The target is a nucleotidyltransferase domain-containing protein from Synergistales.

Target sequence: MRMDHTKDFLLDIRKAVDAVLKSGLDIEAIYLFGSYAYGEPNEASDIDLYVVLSDDSKSQIRAIDAMEKIGMEIFKSDVYNVEILAGFADDFLSRTSLPTIEKTISDKGVVLYERSA

Starting minibinder, the initial parent sequence: MPFSKKELRELAKEDDYKKVGEYLSEAFGTTDKDEIIANLAKHMPKPSESGAVLYLAKILKNQ

The structures and binding effects here are model predictions, so experiments might show something different.

## R9L+K46N

Binder R9 forms a salt bridge with target D78, hydrogen-bonds to the F75 backbone and lies against F75, K76 and Y80; binder K46 grazes target N81. The R9L+K46N change is predicted to hurt binding badly. No reliable bound arrangement emerges, and neither substitution can be blamed alone.

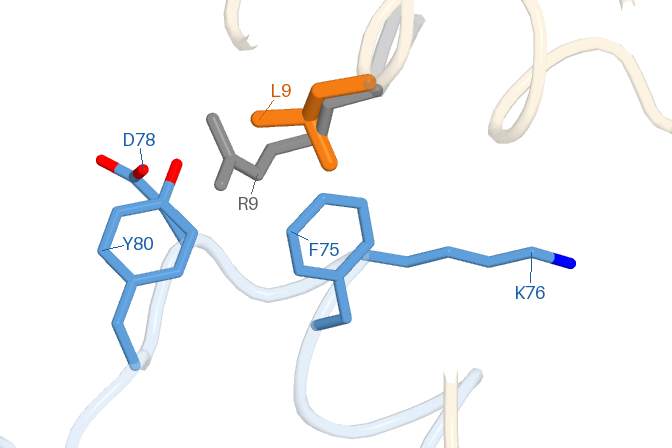
R9L beside target F75, K76, D78 and Y80, with the old side chain gray, the new orange and target residues blue. Each close-up shows one of several predicted models, with close polar atoms joined by dashes; the text follows the consensus of the predictions, so the two can differ.

## R9Y+L54I

Binder R9 becomes aromatic, while L54, which touches target E68, becomes beta-branched. Predicted affinity is sharply reduced. The binder's placement is uncertain; tyrosine may fit poorly where flexible arginine lay, or isoleucine may strain helix 4.

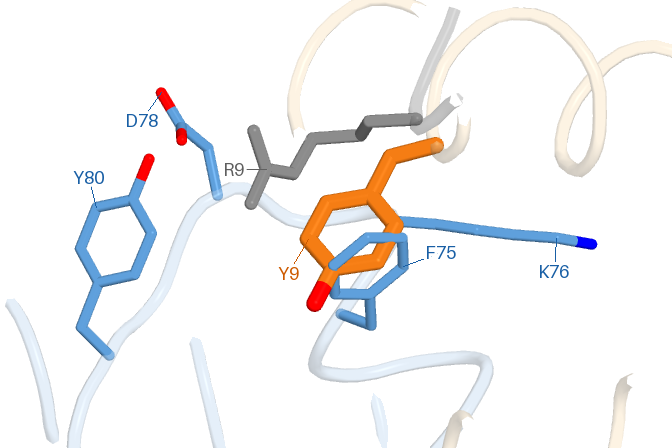
R9Y, overlaid on the parent pose, near target F75 and D78.

## A12Q+L56W

Binder A12 and L56, touching target K76 and M72 respectively, both grow. In the model, this renders the binder far less sticky toward the target. Its contacts are unresolved, but burying a polar amide or accommodating a bulky indole could be costly.

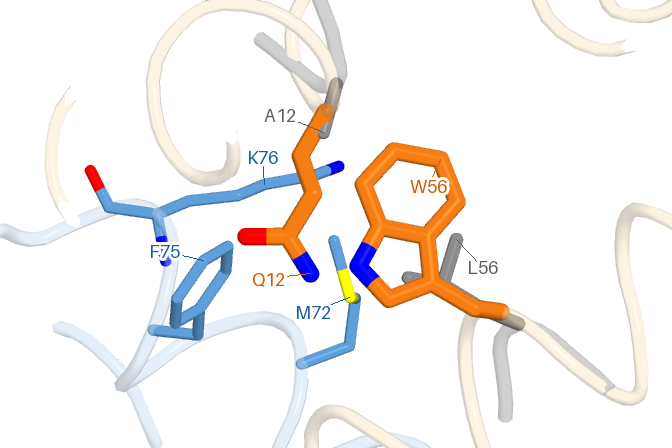
A12Q+L56W, overlaid on the parent pose, near target M72, F75 and K76.

## K5R+Y17E+S48L

Binder K5 brushes target F75, Y17 hydrogen-bonds to target K76, and S48 rests on target N81. The prediction places K5R+Y17E+S48L far below the parent sequence. With no dependable complex to inspect, the cause remains open.

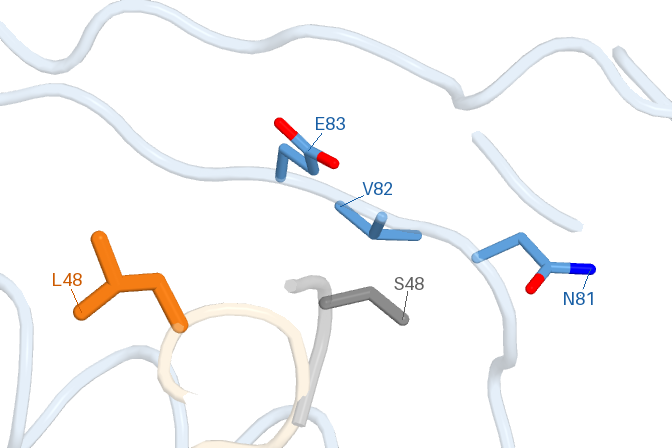
S48L, overlaid on the parent pose, near target N81, V82 and E83.

## S48P+Y55W

In binder helix 4, S48 meets target N81, and Y55 lies across target E68, K69 and M72. For predicted binding, S48P+Y55W is beneficial, and this mutant becomes the parent sequence.

P48 now nestles against target G71, I74 and Y80, while W55 keeps tyrosine's partners and adds target D65. Binder P47 and E49 gain contact with target E83 and F75 respectively, although binder R9 and K58 lose some packing. Proline may steady the start of the helix and supply a nonpolar face, while the broader indole probably covers more of the target helix. Their contributions cannot be separated.

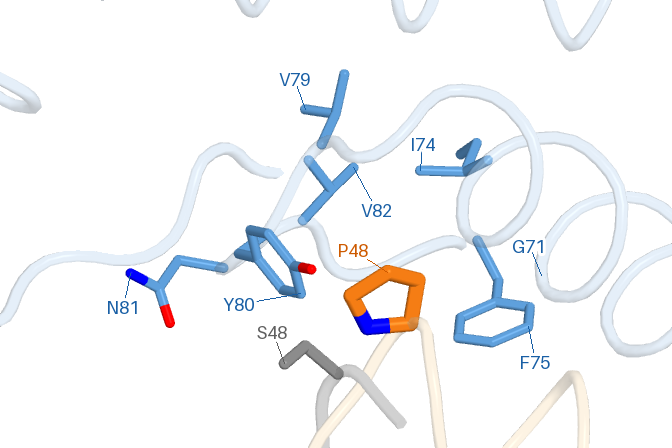
S48P among target G71, I74, Y80 and N81.

## Y17L+W55K

Binder Y17 now only skims target M72 and K76, whereas W55 spans target D65, E68, K69 and M72. Modelled binding after Y17L+W55K is much worse than that of the parent sequence. No clear pose results, plausibly because lysine lacks the ring's broad packing surface.

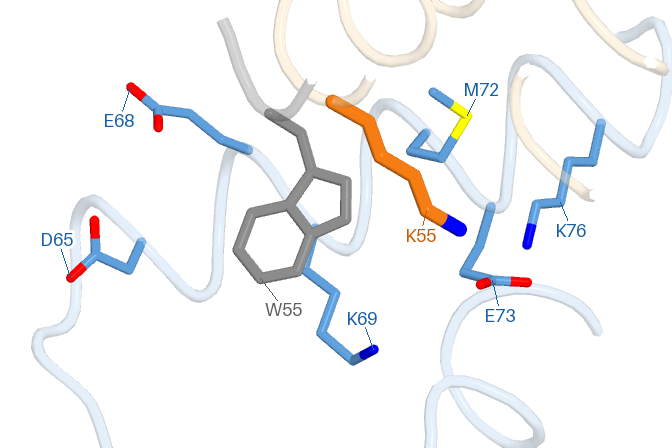
W55K, overlaid on the parent pose, near target E68, K69 and M72.

## Y17M+A52I+W55R

The same two binder aromatics are replaced, along with A52, which sits against target M72 and F75. The change is expected to hurt binding severely. The geometry is unsettled, but isoleucine may crowd a snug site, and arginine could repel target K69.

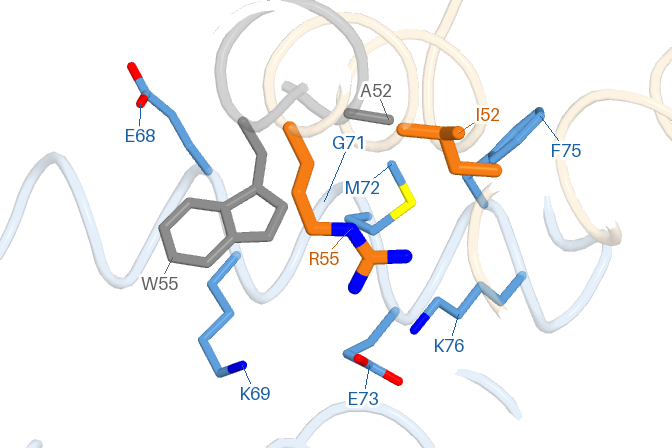
A52I+W55R, overlaid on the parent pose, near target K69, M72 and F75.

## Y17F+P47K+E49Q

Binder Y17 is peripheral, P47 contacts target E83, and E49 leans on target F75. Computed affinity after Y17F+P47K+E49Q falls steeply. New contacts cannot be assigned; losing proline might loosen the loop leading into helix 4.

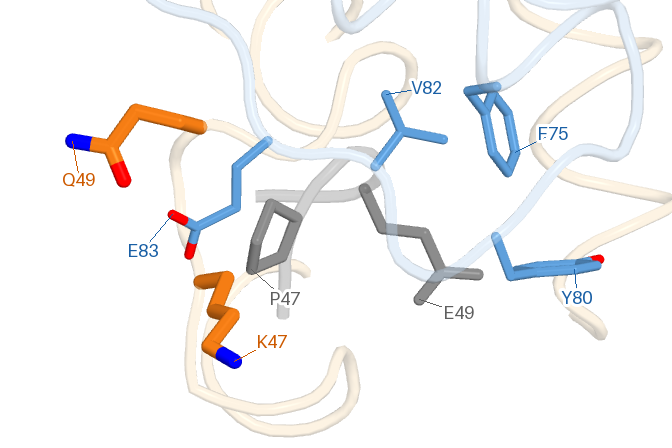
P47K+E49Q, overlaid on the parent pose, near target F75 and E83.

## M44L+K58S

Binder M44 touches target F75, and K58 forms salt bridges with target D65 and E68. M44L+K58S leaves the modelled binder much less sticky. It finds no convincing position, perhaps because short, neutral serine cannot bridge the two acids, though leucine may contribute.

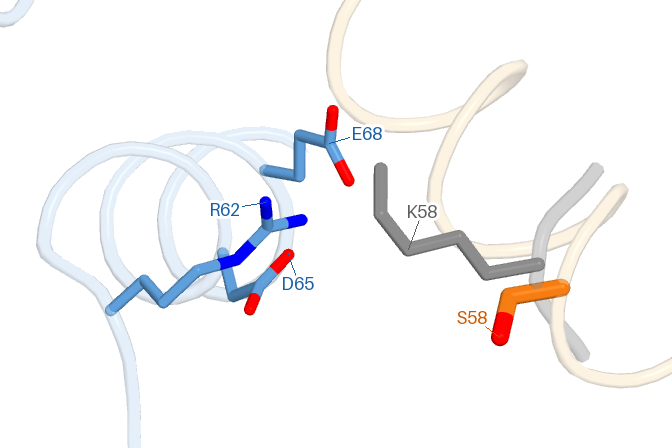
K58S beside target R62, D65 and E68.

## A12Q+E49D+G51H

Binder A12 meets target K76, E49 meets target F75, and G51 scarcely reaches target E68. Computation puts A12Q+E49D+G51H far beneath the parent sequence. The interface is undefined. Both mutants containing A12Q fare poorly, which casts suspicion on glutamine without isolating it.

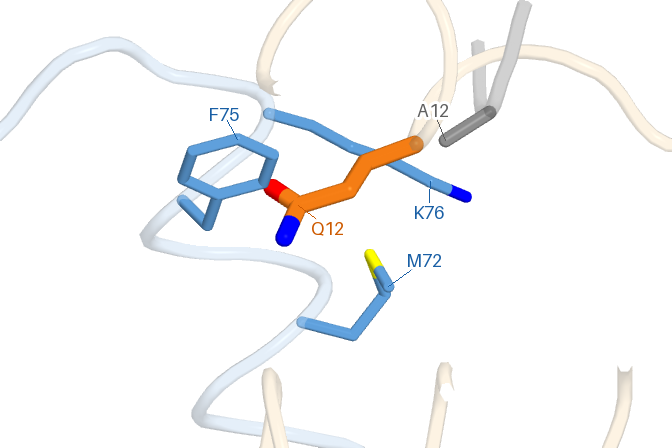
A12Q, overlaid on the parent pose, near target M72, F75 and K76.

## R9Q+P48K

Binder R9 engages target F75, K76, D78 and Y80, while P48 fits against target G71, I74 and Y80. For predicted binding, R9Q+P48K is strongly detrimental.

Q9 retains only its packing and backbone hydrogen bond with target F75. K48 trades proline's partners for target N81 and a salt bridge to target D46, and binder P47 and E49 lose their packing. The new charge pair apparently cannot repay these losses.

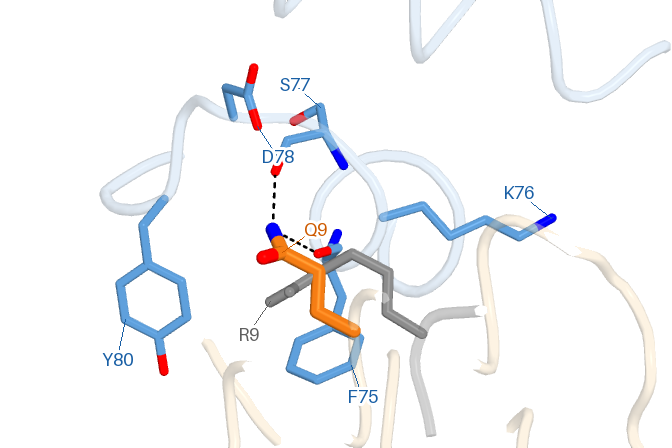
R9Q beside target F75, K76, D78 and Y80.

## R9K+G51Y+W55F

This mutant keeps a positive charge opposite target D78, adds a ring at binder G51 near target E68, and shrinks the ring over target K69 and M72. Its predicted binding is far worse than that of the parent sequence. No trustworthy contacts explain why, although two of the substitutions look conservative.

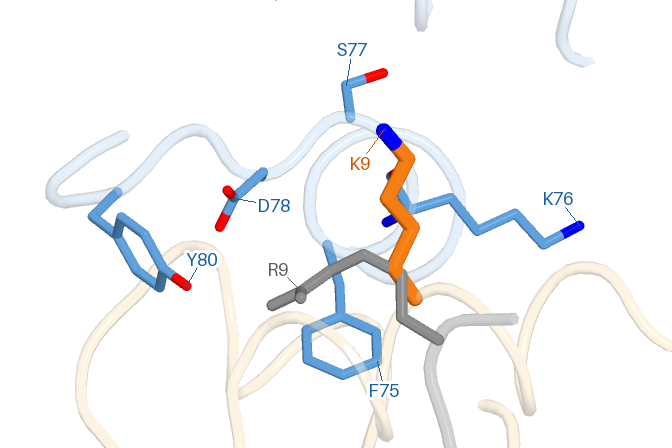
R9K, overlaid on the parent pose, near target F75 and D78.

## D15E+G51F

Binder D15, in a loop, forms a salt bridge with target K76; G51 offers no side chain to nearby target E68. The D15E+G51F change helps predicted binding, and both substitutions are carried forward.

F51 reaches target M67, E68 and I84, and binder E49 adds contact with target Y80. E15 preserves the salt bridge but approaches the like charge of target E73. Filling a hydrophobic patch while replacing a flexible helical glycine is a plausible explanation, though neither substitution is tested alone.

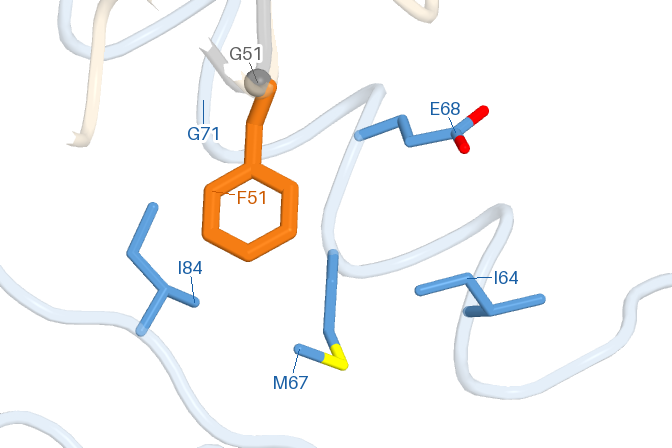
G51F among target M67, E68 and I84.

## P48H+E49V+F51V

Binder P48 contacts target G71, I74, Y80 and V82; E49 contacts target F75 and Y80; F51 covers target M67, E68 and I84. Expected affinity after P48H+E49V+F51V is greatly reduced. The pose is doubtful; histidine may be too large for proline's niche, and valine too short to replace phenylalanine.

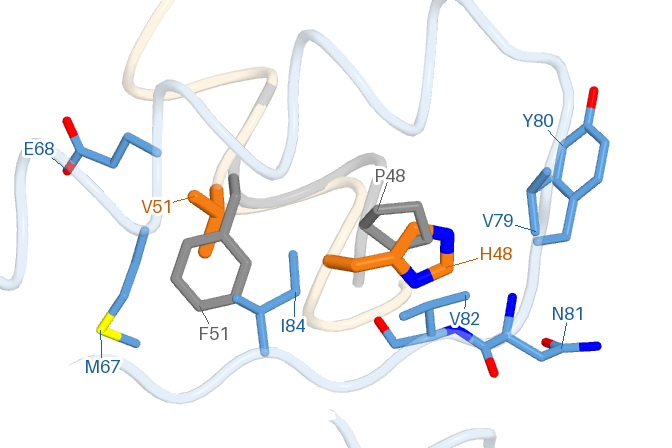
P48H+F51V, overlaid on the parent pose, near target M67, Y80 and I84.

## R9E+K13L+F51M

Binder R9 pairs with target D78, K13 lies along target K76, and F51 occupies the target's M67 and I84 patch. R9E+K13L+F51M is predicted to make the binder far less sticky. No well-defined complex forms in the model. Repulsion between E9 and target D78 is one possible cause, and loss of the flat ring another.

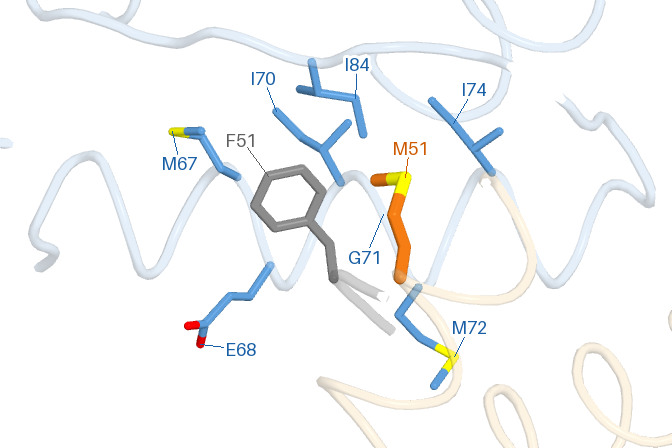
F51M, overlaid on the parent pose, near target M67, E68 and I84.

## R9M+A12L+G21V

Binder R9 holds its salt bridge to target D78 and hydrogen bonds to F75 and Y80. Binder A12 touches only target K76, and G21, in helix 2, has no steady target partner. Modelling places R9M+A12L+G21V above the parent sequence, which it replaces.

M9 gives up the polar bonds yet still lies against target F75, K76 and D78, so arginine is dispensable in this setting. L12 spreads over target M72, F75 and K76. Binder W55 regains contact with target D65, E15 no longer sits close to target E73, and L56 loses its packing on target M72. A more continuous hydrophobic face probably compensates for the lost bonds; any effect of V21 is presumably indirect.

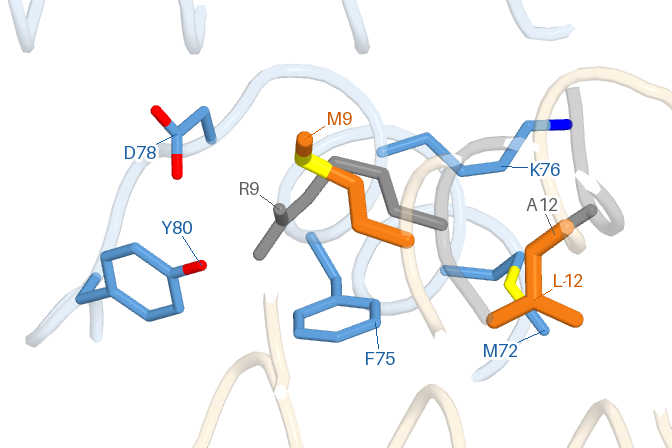
R9M+A12L beside target M72, F75, K76 and D78.

## K13Y+E49T

Binder K13 flanks target K76, and E49 rests against target F75 and Y80. For computed binding, K13Y+E49T is highly detrimental. The new contacts are unknown, but short, branched threonine may fail to reach the two rings.

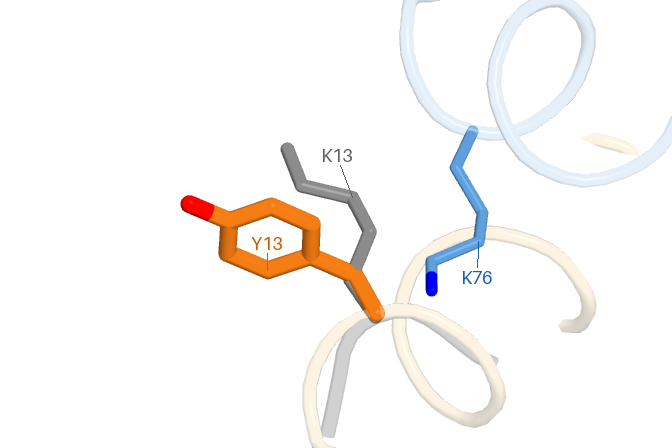
K13Y, overlaid on the parent pose, near target K76.

## E15K+L56K

Binder E15 pairs with target K76, while L56 now only grazes target M72. Predicted binding after E15K+L56K is much poorer than that of the parent sequence. No credible placement remains. Charge reversal likely turns attraction into repulsion, and K56 may disturb nonpolar packing.

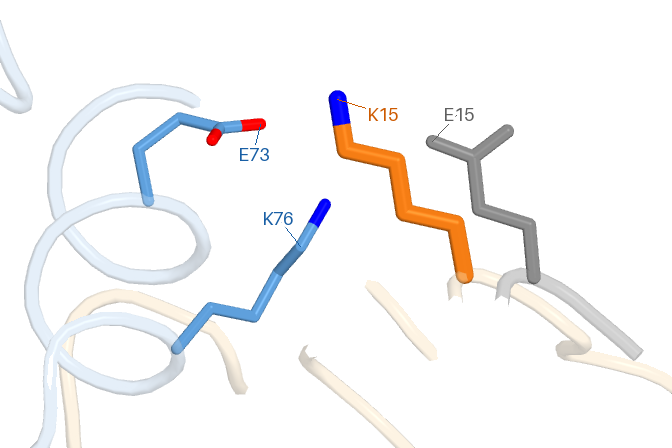
E15K, overlaid on the parent pose, near target E73 and K76.

## P48M+F51W

Binder P48, against target G71, I74 and Y80, and F51, against target M67, E68 and I84, both gain bulk. The change is computed to hurt binding greatly. The binder cannot be positioned with confidence; one or both side chains may exceed the available space.

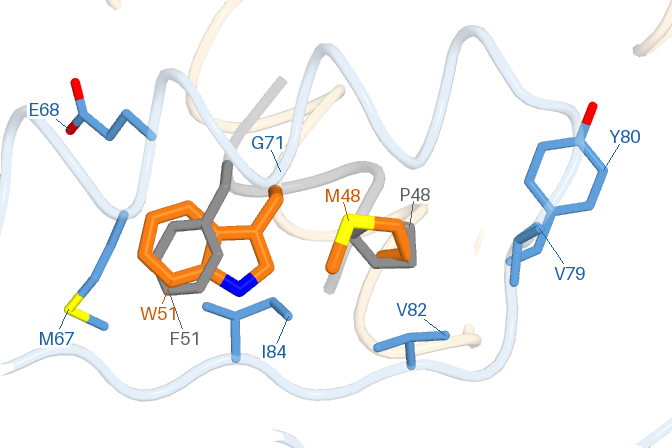
P48M+F51W among target M67, G71, Y80 and I84.

## The design and its interface

The best design carries R9M+A12L+D15E+G21V+S48P+G51F+Y55W. It is predicted to bind far better than the starting sequence, with a confidently modelled interface.

Final sequence: MPFSKKELMELLKEEDYKKVVEYLSEAFGTTDKDEIIANLAKHMPKPPESFAVLWLAKILKNQ

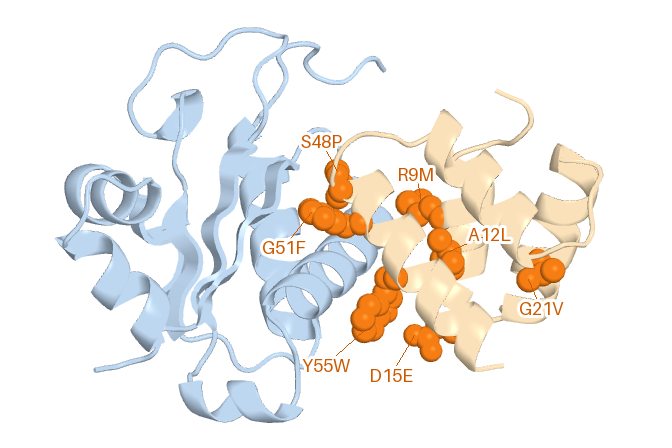
The final complex, with the target pale blue, the binder pale orange and side chains that differ from the start as orange spheres.

The predictions favor a fitted, largely nonpolar surface around target M72 and F75, supplied by binder L8, M9, L12, M44 and a small A52. Along binder helix 4, they favor proline at 48 against target G71, I74 and Y80, glutamate at 49 against target F75 and Y80, phenylalanine at 51 over target M67 and I84, and tryptophan at 55 across the target helix. Complementary charges border this surface, with binder E15 facing target K76 and binder K58 facing target D65 and E68.

Because substitutions always come in groups, the cautions are inferences. The predictions disfavor mutants that reverse or remove those bordering charges, put glutamine at binder position 12 or a positive charge at 55, enlarge 48 or 52, or trade the phenylalanine at 51 for a smaller or larger side chain.